The target was a nuclear transport factor 2 family protein from Pseudonocardiaceae, possibly just one domain of it. Its site combined loops, helical segments and a strand, and the binder was an antibody Fv.

Target sequence: MANTRTIEVSDETLARVRLLQSAWQASADAVIDRLLNAFMQFDAAEPDRLEVHATYDGNLVKGSFDVRTRHLTITEGPLAGQSFKSPSGAAMALVRHLNPEVHNNRNGWTFWTITGTGHPLQTVRSDGPRRFT

Starting binder: VH: DVQLQESGPSLVKPSQTLSLTCSVTGDSITRQPWSWIRKFPGNRLEYMGYVFDVDDIDYNPSLKSRISITRDTSKNQYYLDLNSVTTEDTATYYCANLAGDYWGQGTLVTVSA VL: DIVLTQSPATLSVTPGNSVSLSCRASQSVDNVLHWYQQKSHESPRLLIKYASERESGIPSRFRGRGRGTRFRLSINSVETEDFGMYFCQQQNEFPLTFGGGTKLEIK

Structure prediction before any mutation:
Amino acid sequence: MANTRTIEVSDETLARVRLLQSAWQASADAVIDRLLNAFMQFDAAEPDRLEVHATYDGNLVKGSFDVRTRHLTITEGPLAGQSFKSPSGAAMALVRHLNPEVHNNRNGWTFWTITGTGHPLQTVRSDGPRRFT
Amino acid sequence: DVQLQESGPSLVKPSQTLSLTCSVTGDSITRQPWSWIRKFPGNRLEYMGYVFDVDDIDYNPSLKSRISITRDTSKNQYYLDLNSVTTEDTATYYCANLAGDYWGQGTLVTVSA
Amino acid sequence: DIVLTQSPATLSVTPGNSVSLSCRASQSVDNVLHWYQQKSHESPRLLIKYASERESGIPSRFRGRGRGTRFRLSINSVETEDFGMYFCQQQNEFPLTFGGGTKLEIK
């Protein structure tokens, strides 16, 4: 057995691991590894992305805001498929594309609206449905 | 309940750096952008800049060569550094979130020899 | 920079009367214009966001309207606690800018 280590767990935790070993026909190591991989691929019920949208010059544009990286990807409408390092970068690119005759230095935190709640993106940090850390 | 409190010197000499701290309680500073705003004698308000993280910072171009806004998440504080001050930098300095619904009480900073 | 011009600079009113304050932007700010009240020795207080949305706890006698370059804040039946400075702010484009303010004072 190469590169193995022992950890101390409660009797209750061990019983749960043993139950999964039987259910999965797997070693304790394989059970723990499978659980860790499932957890690290992230629970889809926890939002790490927020659906956002904006209407500009009559165009509805949809995007996905990654809470951890703070990148915004436009998913529908003009510039669909493009990703930006910040909400303001996405807003400025969109304005430049749709109306090149105006100054495009937009504040993305007020430009994008969280889909479903109707709140501007800047409010998600104060009153969002879940805490971001 | 979110509360903001400015702290720092009330008197700074010309050519020095003005350094202020905003202490935030009731929420993590990592959850939203935070700004500095100042009010000059004569009731003129000026947006100085905001910080969210290293990739999401904005400084008023009128101050860009002199201003730095930083944060320390472990202390839940963010900071203003304004270099090479003159008497024209005499103002009441406020910290506030970018959305503008939370403000500190303000601190008067006088720049005088 | 977007310049916000507020008028009048001073507005004298008897309590109980209604007033309207003006804010004009040098270029369109869409609806991304906010109104603040600042009383003596206090911090600014957000009244209206996005031209017309009252902040929580703000009395219904405060109403905002406008889009583009022209905005107004109305105060119906002014009360004695309403006297002070009023500022508009645009947050549509960087740098964020404030208007010069309107002083609302007792007549």
């Amino acid at each position: 057995m190469a590169n193995t280590r022992t950890i101390e767990v409660s009797d209750e935790t061990l019983a749960r691991v043993r139950l999964l070993q039987s259910a999965w026909q797997a070693s304790a190591d394989a059970v723990i590894d499978r659980l860790l991989n499932a957890f690290m691929q992230f629970d889809a019920a926890e939002p790490d992305r927020l659906e956002v949208h904006a209407t500009y010059d009559g165009n509805l544009v949809k995007g996905s805001f990654d809470v951890r990286t703070r990148h915004l990807t436009i998913t529908e409408g003009p510039l669909a498929g493009q990703s930006f390092k910040s909400p303001s970068g996405a807003a400025m690119a969109l304005v430049r594309h749709l109306n090149p005759e105006v100054h495009n230095n937009r504040n993305g935190w007020t430009f994008w609206t969280i889909t479903g709640t109707g709140h501007p993106l800047q409010t998600v940090r104060s009153d969002g449905p879940r805490r971001f850390t | 309940d979110v509360q903001l409190q400015e702290s720092g010197p009330s008197l700074v000499k010309p050519s020095q750096t003005l350094s202020l701290t905003c202490s935030v309680t009731g929420d993590s500073i990592t959850r939203q952008p935070w700004s500095w705003i100042r009010k000059f004698p004569g009731n003129r308000l000026e947006y100085m800049g905001y910080v969210f993280d290293v990739d999401d910072i904005d400084y008023n171009p009128s101050l860009k060569s002199r201003i730095s806004i930083t944060r320390d998440t472990s202390k839940n504080q963010y900071y203003l550094d304004l270099n090479s001050v003159t008497t024209e930098d005499t103002a009441t300095y406020y910290c506030a979130n970018l959305a503008g619904d939370y403000w500190g009480q303000g601190t008067l900073v006088t720049v005088s020899a | 920079d977007i310049v916000l011009t507020q008028s009048p600079a001073t507005l004298s009113v008897t309590p109980g009367n209604s007033v309207s304050l003006s804010c004009r932007a040098s270029q369109s700010v869409d609806n991304v214009l906010h109104w603040y009240q600042q009383k003596s020795h206090e911090s600014p207080r957000l009244l209206i966001k996005y031209a017309s949305e009252r902040e929580s706890g703000i009395p219904s006698r405060f109403r905002g309207r406008g889009r583009g370059t022209r905005f107004r804040l109305s105060i119906n039946s002014v009360e004695t606690e309403d006297f002070g400075m009023y500022f508009c702010q645009q947050q549509n484009e960087f740098p964020l800018t404030f208007g010069g303010g309107t002083k609302l004072e007792i007549k």

Each chain is numbered sequentially; H: and L: mark the antibody's heavy and light chains, and unprefixed residues belong to the target. At the outset, the heavy chain met R70, W109, Q122 and R125, while the light chain met the N105–N107 loop, T110 and P120. Every structure here, and every gain, loss or tie, was computed rather than measured.

## Design 1

Following H:Y50V + H:F52L, the binder was predicted to bind more weakly than the starting antibody, the initial working design. H:F52 had rested against R70 and W109, and H:Y50 had grazed W109. Aromatic rings suit such flat partners, so removing both may have cost packing, although the variant had no reliable pose to confirm it.

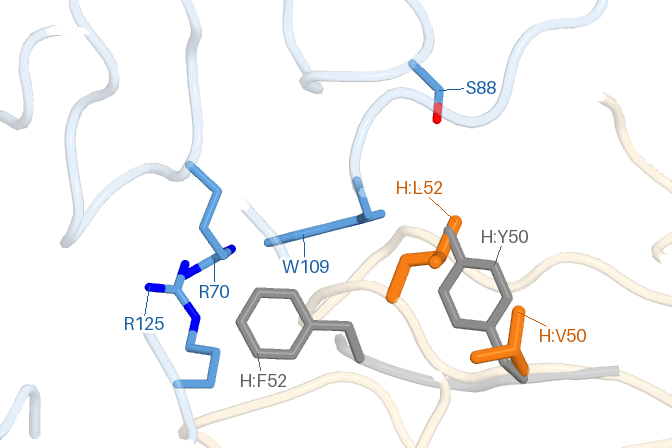
H:Y50V + H:F52L overlaid on the earlier pose near R70 and W109, with old side chains gray, new ones orange and target residues blue. Here and below, any dashes link polar atoms that lie close in one sampled model; the text goes by what most predictions agree on, which may be fewer bonds.

## Design 2

The swaps H:D53Y + H:D56F lowered predicted affinity. H:D53 had formed a salt bridge with R70, and H:D56 had hydrogen-bonded to W109. The new placement was uncertain, but phenylalanine cannot accept a hydrogen bond as aspartate does, one plausible cost.

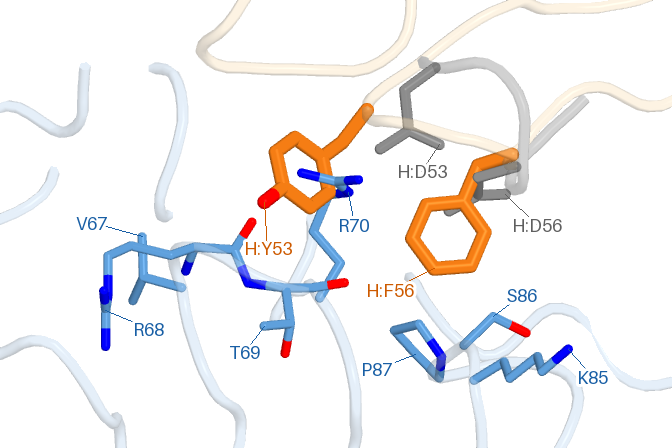
H:D53Y + H:D56F overlaid on the earlier pose near R70, K85 and S86.

## Design 3

The H:D56W + H:A99N variant was a weaker predicted binder than the working design. Bulky tryptophan replaced the hydrogen-bond partner of W109, and polar asparagine replaced a methyl group lying against Q122. Without a dependable model, neither could be singled out.

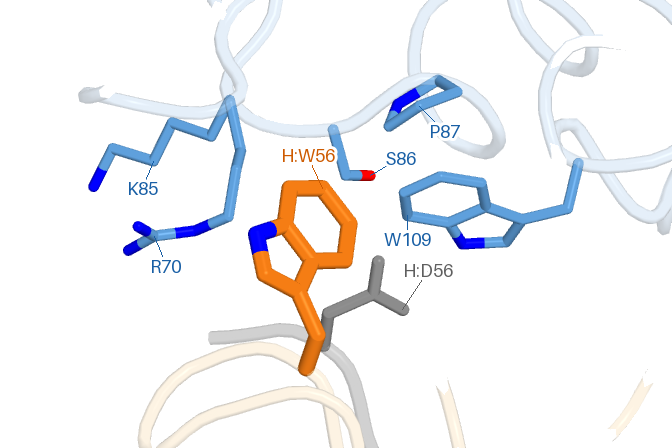
H:D56W overlaid on the earlier pose near S86, P87 and W109.

## Design 4

Set against the working design, H:D56S + H:A99F + L:V32L was expected to bind less tightly. Serine shortened and neutralized the side chain facing W109, while the other swaps enlarged residues touching Q122 and T110. Lost reach or crowding could have contributed, but the pose was unresolved.

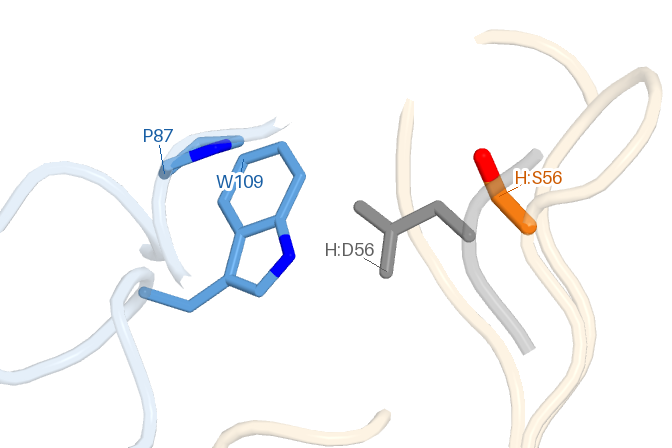
H:D56S overlaid on the earlier pose beside P87 and W109.

## Design 5

Following H:Q32Y + H:D53Y + L:F94L, modelled binding weakened. The original residues had touched R125, R70 and the N105–N107 loop, respectively. Leucine offers less flat surface than the phenylalanine that had covered R106 and N107, though the new contacts could not be established.

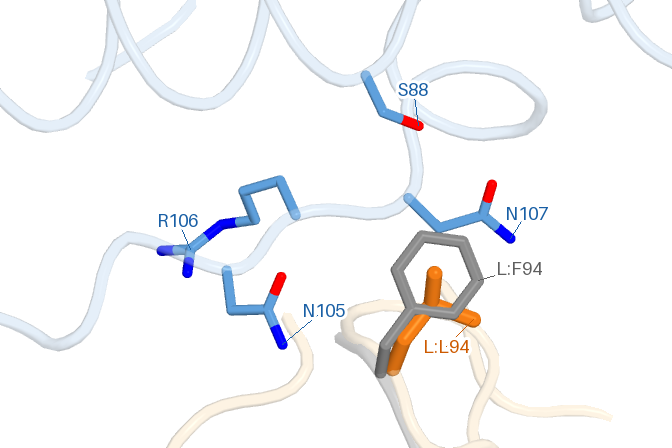
L:F94L overlaid on the earlier pose beside N105, R106 and N107.

## Design 6

With H:D56W + L:F94S, computed affinity fell. No trustworthy pose emerged. The pair removed both the carboxylate beside W109 and the ring on R106 and N107, and serine was probably too small to replace that ring's packing.

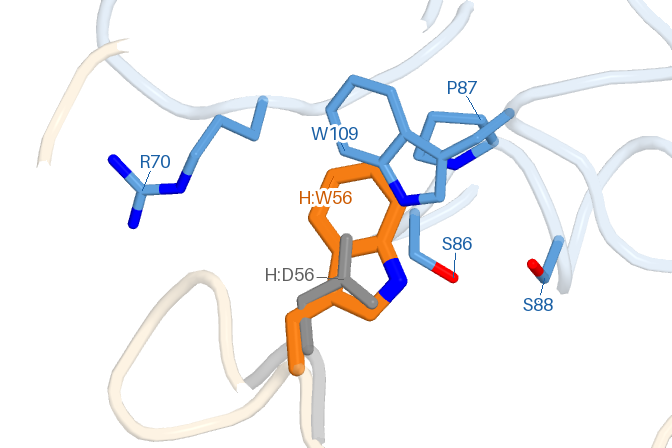
H:D56W overlaid on the earlier pose near S86, S88 and W109.

## Design 7

The H:D56E + L:V32I variant was about equal to the working design in predicted binding, so it was not adopted. Glutamate retained the acid that had faced W109, and isoleucine retained the branched hydrocarbon that had met T110. Conserved chemistry might explain the tie, although this pose was also uncertain.

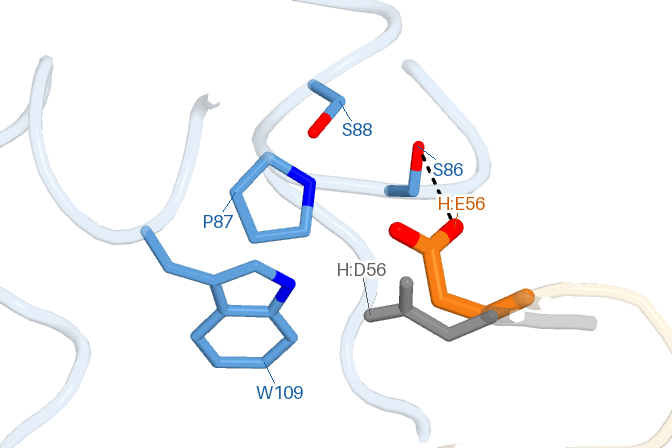
H:D56E shown with S86, P87, S88 and W109.

## Design 8

Compared with the working design, L:F94L + L:L96D bound more weakly in the prediction. L:L96 had only brushed N107, which L:F94 had also contacted. Losing the ring while adding a charge that is costly to bury could have hurt, but no firm structure supported that inference.

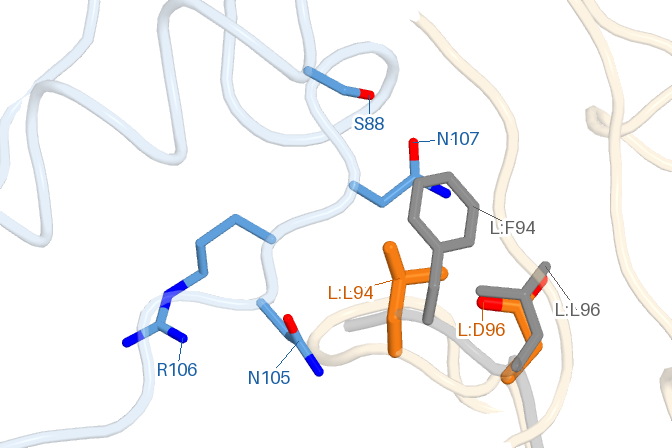
L:F94L + L:L96D shown with N105, R106 and N107.

## Design 9

Following H:D53G + L:N92Y, weaker binding was predicted. Glycine left no side chain to meet R70. L:N92 had bonded to N107 backbone to backbone, which tyrosine could in principle still do, and the doubtful pose left its effect unexplained.

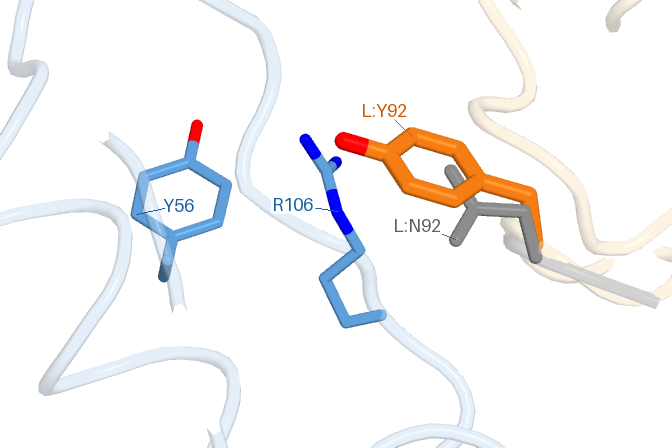
L:N92Y overlaid on the earlier pose near Y56 and R106.

## Design 10

The swaps H:D53Q + L:V32L + L:N92D reduced expected affinity. They neutralized the partner of R70, enlarged the residue on T110 and added an acid near R106. That nearby opposite charge did not rescue the combination, whose geometry remained unclear.

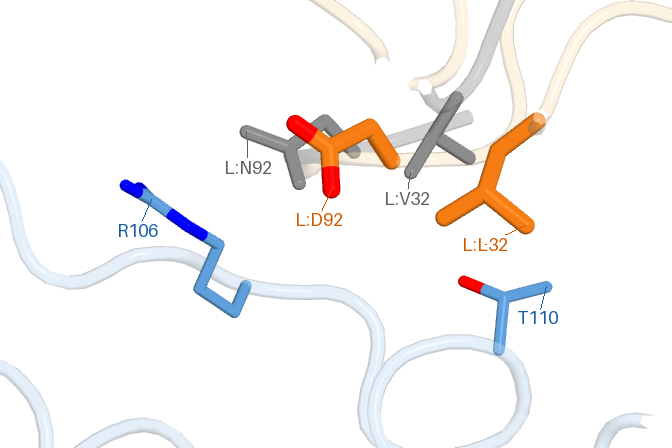
L:V32L + L:N92D shown with R106 and T110.

## Design 11

The H:Q32Y + L:E93Y variant was a poorer predicted binder than the working design. H:Q32 had leaned on R125, while L:E93 had touched N105 and formed a salt bridge with R106. Tyrosine could not supply that charge pairing, a possible cost that the unsettled model could not verify.

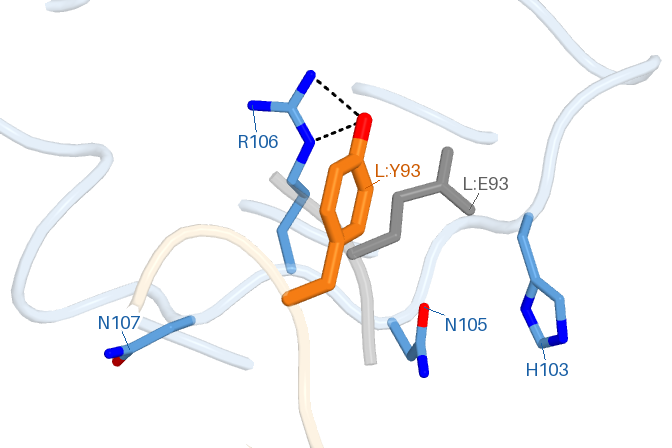
L:E93Y shown with H103, N105, R106 and N107.

## Design 12

Against the working design, H:D53N + L:Y50M was computed to bind less strongly. Asparagine removed the charge facing R70, and flexible methionine replaced a ring lying on T110 and P120. Rings pack well against proline, so that loss may have mattered, but the variant could not be placed reliably.

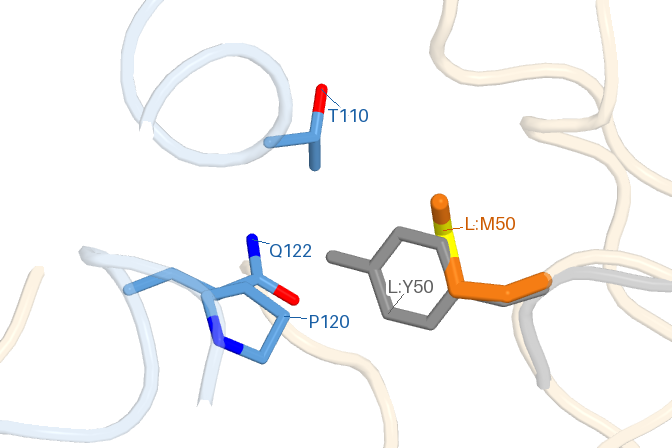
L:Y50M overlaid on the earlier pose near T110, P120 and Q122.

## Design 13

Following H:L98Q + L:N92L, the binder was predicted to bind more strongly, and this became the working design. At H:98, packing on W109 gave way to a hydrogen bond with Q122, a natural pairing of amides. L:L92 kept the backbone bond to N107 and added packing on R106, whose long hydrocarbon stem can suit leucine. Either swap, or both, could have supplied the gain.

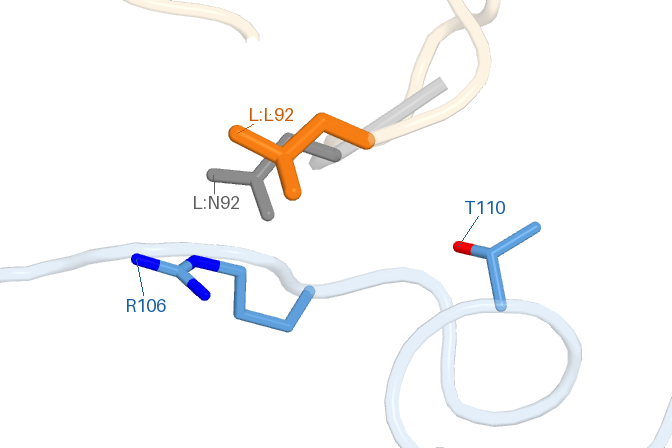
L:N92L shown with R106 and T110.

## Design 14

With H:F52Y + H:D53W + L:Q91L, predicted affinity rose, and all three swaps were carried forward. H:Y52 preserved the packing on R70 and W109 and added a hydrogen bond to R70. H:W53 gave up the salt bridge but still lay against R70, so that charge pair was dispensable in this combination. Aromatic rings may have compensated by covering the arginine.

L:L91 lost a hydrogen bond to Q122 but kept its backbone bonds to N107 and T110. Elsewhere, L:E93 gained packing on R106 and L:L96 on N107, H:R31 lost a bond to R125, and a like-charge encounter between H:R71 and R70 disappeared.

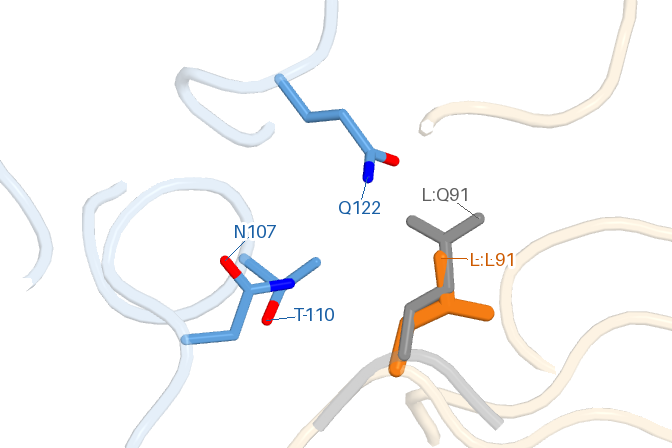
L:Q91L shown with N107, T110 and Q122.

## Design 15

The H:R31K + H:D58N variant was a far stronger predicted binder and became the working design. H:R31 had bonded to the backbone of S126 and touched P129. Lysine instead lay along R125, S126 and D127, while neighboring H:T30 gained packing and a hydrogen bond with D127. The slimmer side chain may have let the loops settle together. H:58 made no stable contact before or after, but an indirect effect of removing its charge remained possible.

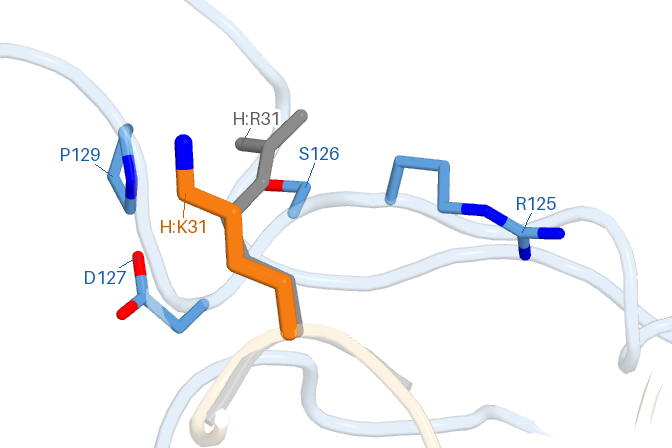
H:R31K shown with R125, S126, D127 and P129.

## Design 16

Relative to the working design, L:L91I + L:F94L bound far more weakly in the prediction. L:I91 kept its backbone bonds and added packing on T110. L:L94 still held N105, R106 and N107 but lost the ring's contact with S88. Farther away, H:T30 stopped packing on D127, H:Q32 lost a hydrogen bond to R125, and H:D55 lost a salt bridge with K85, suggesting a shift across the interface.

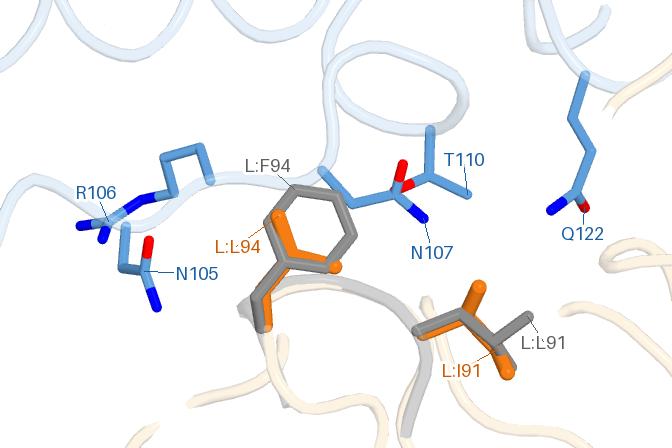
L:L91I + L:F94L near N105, R106, N107 and T110, with the old binder overlaid on the new pose.

## Design 17

Following L:L92F + L:F94L, predicted binding was much weaker than the working design's. L:F92 made the same contacts as leucine, whereas L:L94 lost packing on S88 and R106 and one bond to N105. The H:T30 packing on D127, the H:Y50 bond to S88 and the H:D55 bridge to K85 also went. A ring at L:92 apparently could not stand in for one at L:94.

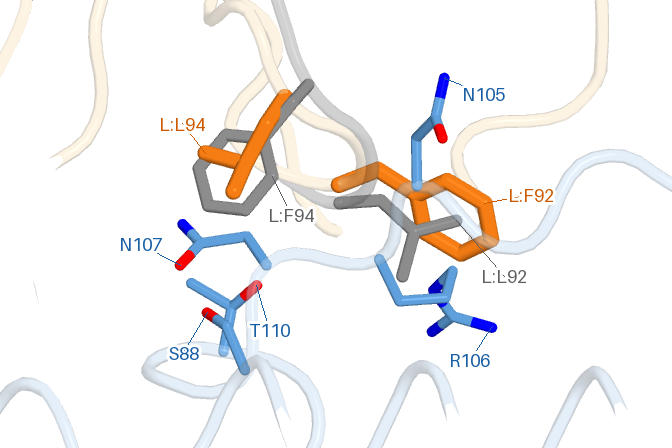
L:L92F + L:F94L shown with S88, N105, R106 and N107.

## The overall best and its lessons

Design 15 was the best, carrying H:R31K + H:F52Y + H:D53W + H:D58N + H:L98Q + L:Q91L + L:N92L. Its interface was confidently modelled, and its predicted binding far exceeded the start's.

Final binder: VH: DVQLQESGPSLVKPSQTLSLTCSVTGDSITKQPWSWIRKFPGNRLEYMGYVYWVDDINYNPSLKSRISITRDTSKNQYYLDLNSVTTEDTATYYCANQAGDYWGQGTLVTVSA VL: DIVLTQSPATLSVTPGNSVSLSCRASQSVDNVLHWYQQKSHESPRLLIKYASERESGIPSRFRGRGRGTRFRLSINSVETEDFGMYFCQQLLEFPLTFGGGTKLEIK

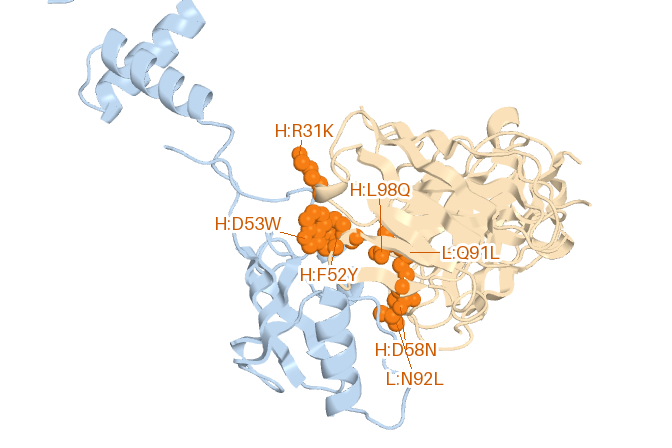
The final complex, with the target pale blue, the binder pale orange and side chains differing from the start as orange spheres.

Because swaps always came in groups, preferences at single positions remained inferences. Along the N105–N107 loop, the predictions favored backbone hydrogen bonds from L:91, L:92 and L:94, supported by leucines at L:91 and L:92, an acid at L:93 for R106, and phenylalanine at L:94. Around R70 and W109, they favored tyrosine at H:52, tryptophan at H:53 and an acid at H:56, with H:D55 pairing with K85. Q122 suited glutamine at H:98, a small H:99 and tyrosine at L:50. The R125–D127 stretch suited lysine at H:31, flanked by the hydrogen-bonding H:T30 and H:Q32, with H:D101 balancing R125.

The predictions disfavored combinations that removed the ring at L:94, took the acid from H:56 or L:93, put an aromatic at L:92, or replaced the rings at H:50, H:52 or L:50 with nonaromatic side chains.